The binder in this series, an antibody Fv, covered a patch of a glyoxalase from Actinomycetes that is built mostly from beta strands. The patch offered a mixture of nonpolar side chains, including methionine, isoleucine and tryptophan, along with a few charged ones and stretches of backbone available for hydrogen bonding.

Target sequence: MITAINTATAWVLDQDSAKKFFTDTLGLEVRADITMGPGMRWLTVGAPNQPDTQLTLMVPGPPSLDPESAEQLTTLIAKGVLIGCTFTVTDCHTTYKELTTRGVTFLHEPQPRPWGLSATFRDDSGSWYEILQPTR

Starting heavy and light chains: VH: QVQLVQSGAEVKKPGASVKVSCKAFGYIFTFSFIHWVRQAPGQGLEWVGWISALSGDTNYAQKFQGRVTMTRDTSISTAYMELSRLRSDDTAVYYCARQDIGEFRFDIWGQGTMVTVSS VL: DIQMTQSPSSVSASVGDRVTIACRASESIYKSVNWYQQRPGKAPQLLIYAASSLHSGVPSRFSGSGSGTDFTLTINSLQPEDFATYYCQQVNKLPATFGGGTKLEIK

Every structure and outcome below reflects a computer model's view of the interface, not a laboratory measurement. Residues are numbered sequentially along each chain, not by an antibody scheme, and binder residues are marked heavy or light.

In the starting model, heavy Phe33, Trp50 and Phe104 and light Ser32 and Leu94 together covered target Ile34, Met36, Met40 and Trp42. Light Tyr30 met a more polar part of the site, and light Asn92 made a backbone-to-backbone hydrogen bond with target Thr35. Each variant was built on, and compared with, the best design up to that point, called the parent sequence.

The first variant combined heavy His35Ile and heavy Phe104Leu. The histidine, in CDR-H1, had only grazed target Met36, while the phenylalanine, in CDR-H3, had rested against target Ile34, Met36 and Trp42. The pair was predicted to leave the binder far less able to bind the target, and was dropped. No reliable pose emerged, so the new side chains could not be inspected. Leucine is nonpolar but lacks the broad face of a ring, and may have covered this cluster poorly, although either swap could have contributed.

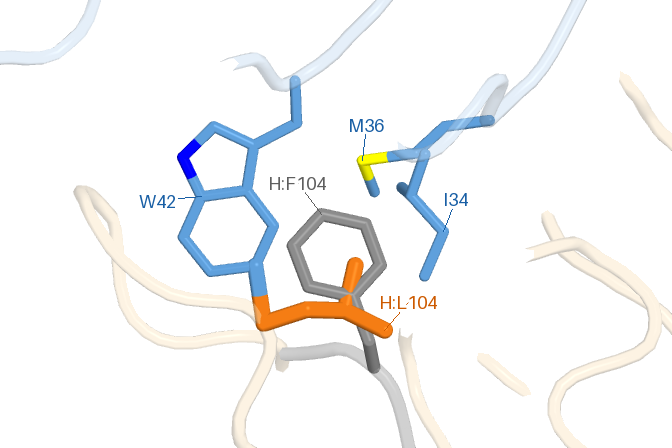
Heavy Phe104Leu with target Ile34, Met36 and Trp42, showing the old side chain in gray, the new one in orange and target residues in blue. Each close-up shows one of several predicted models, with close polar atoms joined by dashes; the discussion ignores those that don't recur across predictions.

Heavy Phe104Leu was next paired with light Tyr30Leu. That tyrosine, in CDR-L1, had hydrogen bonded to target Lys19 and lain against target Val30 and Asp33. In the prediction, these swaps seemed to hurt binding badly, and the parent sequence stayed as it was. Again the binder could not be placed with confidence. A leucine side chain cannot make the tyrosine's hydrogen bond, which offered one explanation. The swap shared with the previous variant offered another, but it was never tested alone.

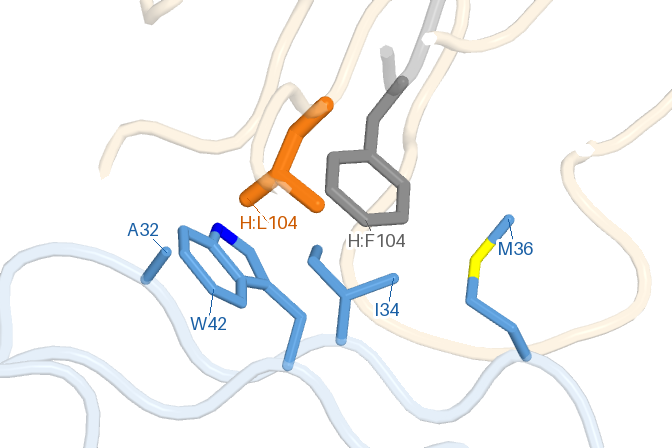
Heavy Phe104Leu beside target Ala32, Ile34, Met36 and Trp42.

Light Leu94Val shortened a CDR-L3 side chain that had leaned on target Met36. Predicted binding was higher, and this variant became the parent sequence. The valine touched the same methionine, so the contacts did not explain the gain. Its compact, beta-branched shape may simply have fitted the loop better while keeping the position nonpolar.

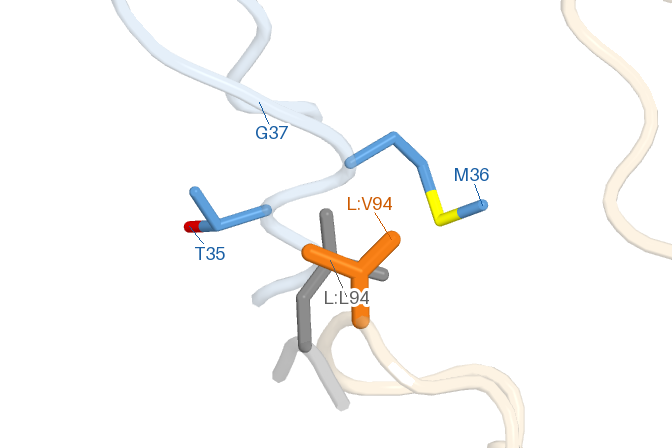
Light Leu94Val near target Thr35, Met36 and Gly37.

Light Val94Asp then replaced that valine, which had rested on target Met36, with a negatively charged side chain of similar size. This swap was predicted to be strongly detrimental to binding, so valine was retained. The model gave no dependable pose. A likely reason was that an aspartate pressed against methionine would have to shed water without gaining a partner for its charge, a cost that neither leucine nor valine paid.

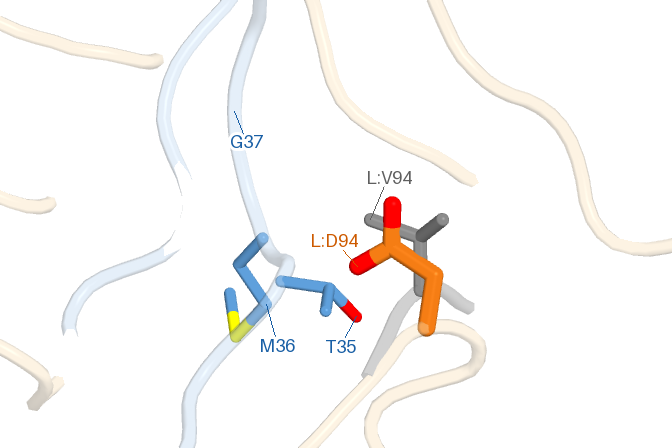
Light Val94Asp near target Thr35, Met36 and Gly37.

Light Tyr30Ser removed the CDR-L1 ring that had covered target Val30 and Asp33 and carried a hydroxyl out to target Lys19. According to the model, the swap likely disfavored complex formation by a wide margin, and the tyrosine was kept. The serine made no lasting contact with the target, and the binder shifted. Heavy Phe104 lost target Trp42, heavy Phe33 and Ile101 met that residue instead, and the backbone of heavy Gly102 hydrogen bonded to target Thr44. Serine was probably too short to stand in for tyrosine, and the new contacts apparently did not repay the loss.

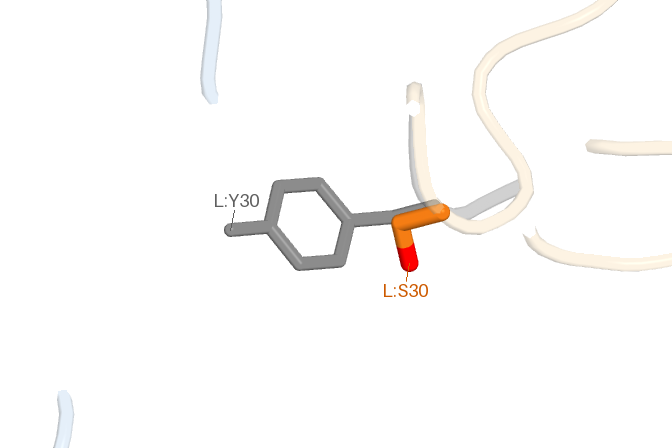
Light Tyr30Ser, with the old binder laid onto the new pose and no target residue close enough to be drawn.

Heavy Trp50Pro altered CDR-H2, where the tryptophan had hydrogen bonded to the backbone of target Met36 and lain against both Met36 and Met40. Its predicted effect on binding was severely detrimental, and it was discarded. The position of the binder became uncertain. Proline has neither the indole's large surface nor its hydrogen bond donor, and it restricts the backbone, so it may have disturbed the local fold as well as the contacts.

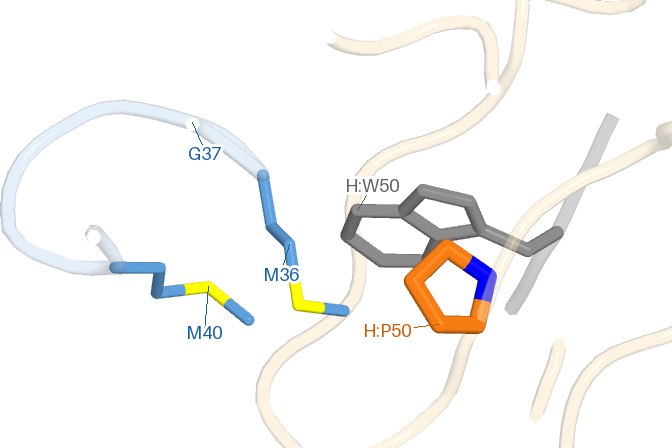
Heavy Trp50Pro with target Met36, Gly37 and Met40.

Heavy Gln99Met changed a CDR-H3 residue that had just brushed target Met36. The variant was expected to be better able to bind the target, and it became the parent sequence. The new methionine also made only glancing contact with target Met36, so the contacts alone gave no reason. Replacing a polar amide with a nonpolar side chain of similar length may have suited the greasy surroundings.

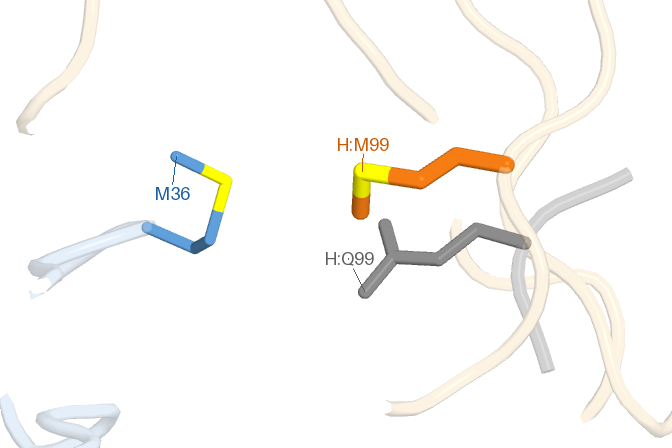
Heavy Gln99Met next to target Met36.

Light Ala96Phe enlarged a CDR-L3 residue that had made no consistent contact with the target. The swap seemed to help predicted binding and was carried forward. The new ring reached target Met36, and heavy Phe33 now settled against that methionine too. The phenylalanine probably filled space that alanine had left open, enclosing the target side chain more fully. Aromatic rings are often good neighbors for methionine's polarizable sulfur.

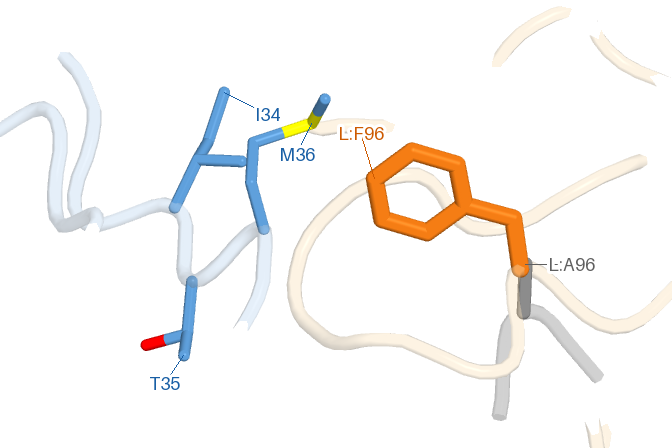
Light Ala96Phe with target Ile34, Thr35 and Met36.

Light Ser32Leu enlarged a CDR-L1 residue that, in this parent sequence, had only skimmed target Ile34. Computed binding was much lower, and serine stayed. The leucine lay against target Ala32 and Ile34, so the added contact did not account for the result. The larger side chain may have crowded a place where the two proteins came close, a reminder that touching more of the target need not mean fitting it better.

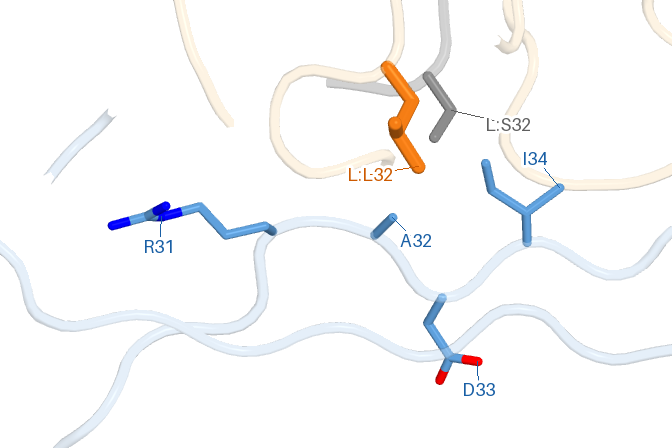
Light Ser32Leu beside target Arg31, Ala32, Asp33 and Ile34.

Heavy Ile101Trp put a large aromatic group in CDR-H3, where the isoleucine had lacked any steady partner on the target. The swap was predicted to be about neutral for binding and was not adopted. The tryptophan found no stable contact either, which plausibly explained why so little changed.

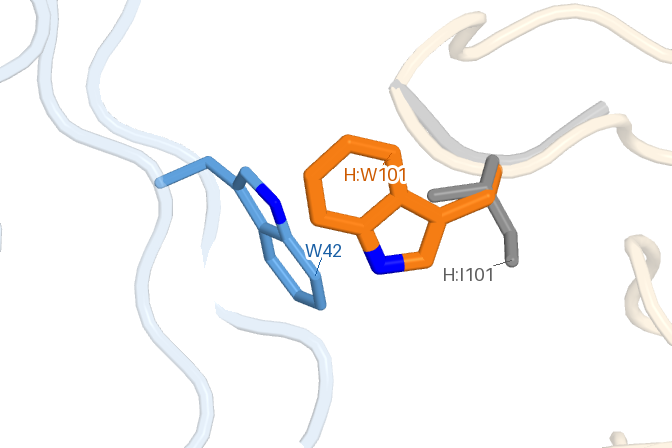
Heavy Ile101Trp with target Trp42.

Heavy Gly102Ala and heavy Phe104His were made together in CDR-H3. The glycine had lightly touched target Trp42, and the phenylalanine had spanned target Ile34, Met36 and Trp42. In the model, the pair likely disfavored complex formation, and the parent sequence was unchanged. The alanine had no regular contact with the target, while the histidine kept target Ile34 and Trp42 but lost Met36. A smaller, more polar ring may have matched this cluster less well, though losing glycine's flexibility could also have mattered.

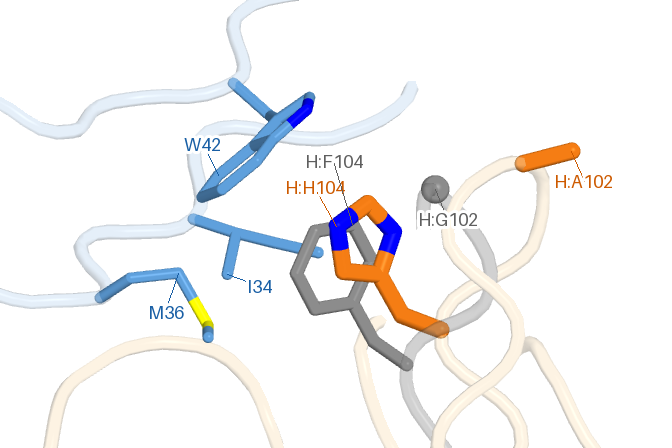
Heavy Phe104His and Gly102Ala with target Ile34, Met36 and Trp42.

Heavy Ser52Trp replaced a CDR-H2 serine that had not steadily engaged the target. Its modelled effect on binding was roughly neutral, so the parent sequence stood. The tryptophan reached Pro63, in a loop of the target. Proline often sits comfortably against an aromatic face, but this contact alone apparently added little.

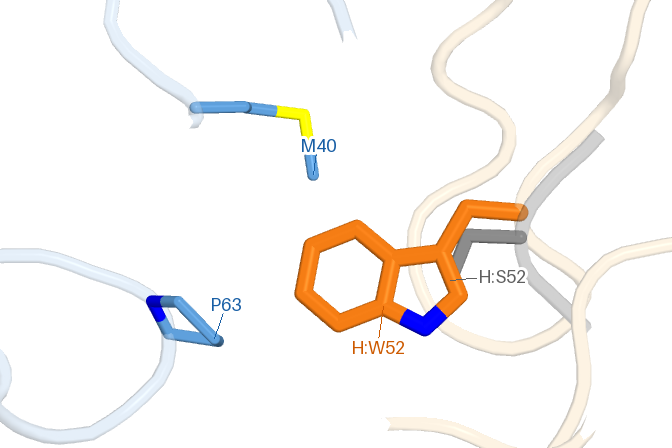
Heavy Ser52Trp near target Met40 and Pro63.

Heavy Trp50Leu came with heavy Phe104Tyr. The tryptophan had covered target Met36 and Met40 and bonded to the Met36 backbone, and the phenylalanine had covered target Ile34, Met36 and Trp42. This variant was predicted to be far less able to bind the target and was set aside. The leucine kept only the nonpolar contact with target Met36, whose backbone now bonded to heavy Asn59, while the tyrosine kept all of the phenylalanine's partners. That pattern suggested the missing indole as a cause, but a penalty from the tyrosine's added hydroxyl could not be excluded.

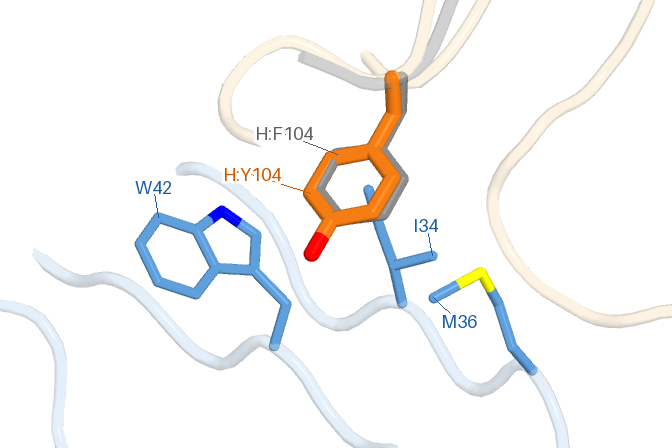
Heavy Phe104Tyr with target Ile34, Met36 and Trp42.

Heavy Ser52Trp and heavy Ile101Trp were then combined, at two positions where the parent sequence had no persistent target contact. Together they seemed to help predicted binding, and both were carried forward. Heavy Trp52 again met target Pro63, but heavy Trp101 now lay against target Met36, Met40, Arg41, Trp42 and Pro63. Heavy Phe33 also gained target Pro63, and light Ser32 settled against target Ile34. Since each swap had been about neutral on the same parent sequence, the gain appeared to need both. Perhaps heavy Trp52 steadied an arrangement that let the other indole lie down on the target.

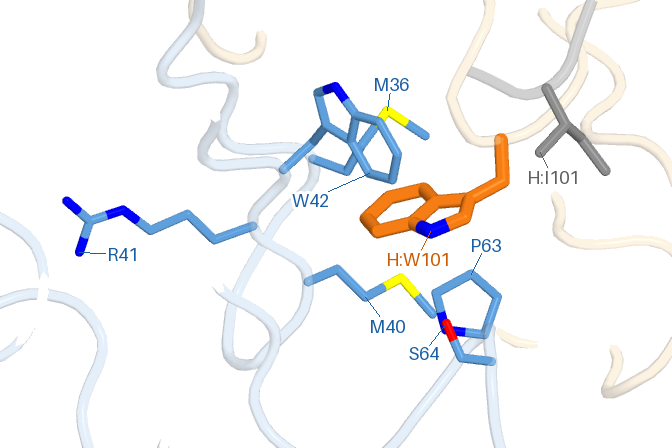
Heavy Ile101Trp with target Met36, Met40, Arg41, Trp42, Pro63 and Ser64.

Heavy Asp100Ile removed a charge from CDR-H3, at a residue with no sustained target contact. Predicted binding was essentially steady, and the aspartate was kept. The isoleucine did not engage the target either, so the chemistry at this position probably mattered little to the interface.

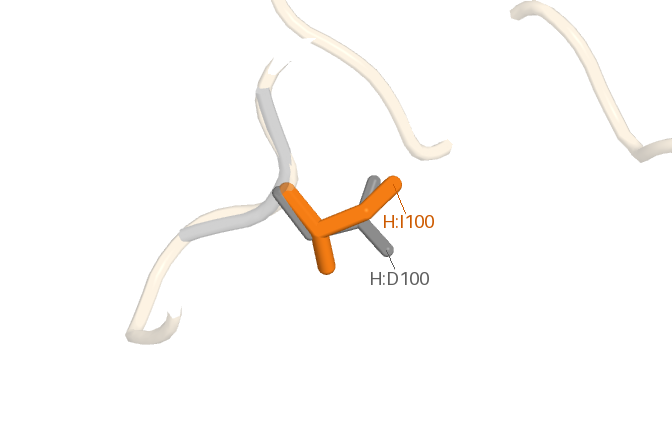
Heavy Asp100Ile, with no target residue near enough to be drawn.

The best design overall carried heavy Ser52Trp, Gln99Met and Ile101Trp with light Leu94Val and Ala96Phe. It was predicted to bind far better than the starting design, and its interface was modelled with confidence.

Its sequence: VH: QVQLVQSGAEVKKPGASVKVSCKAFGYIFTFSFIHWVRQAPGQGLEWVGWIWALSGDTNYAQKFQGRVTMTRDTSISTAYMELSRLRSDDTAVYYCARMDWGEFRFDIWGQGTMVTVSS VL: DIQMTQSPSSVSASVGDRVTIACRASESIYKSVNWYQQRPGKAPQLLIYAASSLHSGVPSRFSGSGSGTDFTLTINSLQPEDFATYYCQQVNKVPFTFGGGTKLEIK

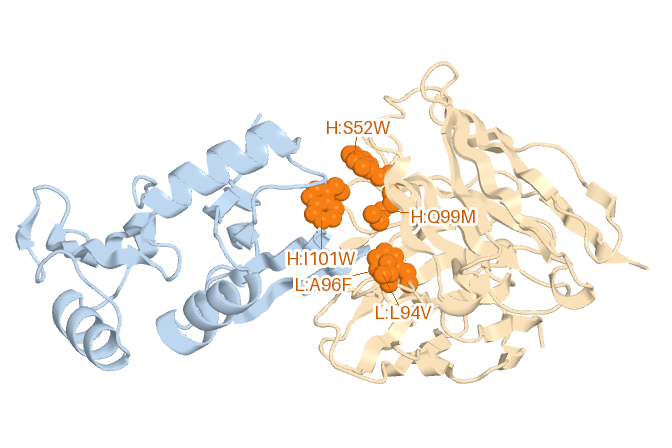
The whole final complex, with the target in pale blue, the binder in pale orange and side chains that differ from the start as orange spheres.

Taken together, the predictions favored a nonpolar, largely aromatic enclosure around target Met36, formed by heavy Phe33, Trp50, Met99, Trp101 and Phe104 with light Val94 and Phe96. They favored tryptophans at heavy 52 and 101 as a pair, extending the interface to target Pro63. They also favored keeping the hydrogen bonds from heavy Trp50 to the target Met36 backbone and from light Tyr30 to target Lys19, while the backbones of light Asn92 and Val94 paired with target Thr35. The changes to avoid were a negative charge at light 94, bulk at light 32, and smaller replacements for the aromatic residues at light 30, heavy 50 and, less certainly, heavy 104.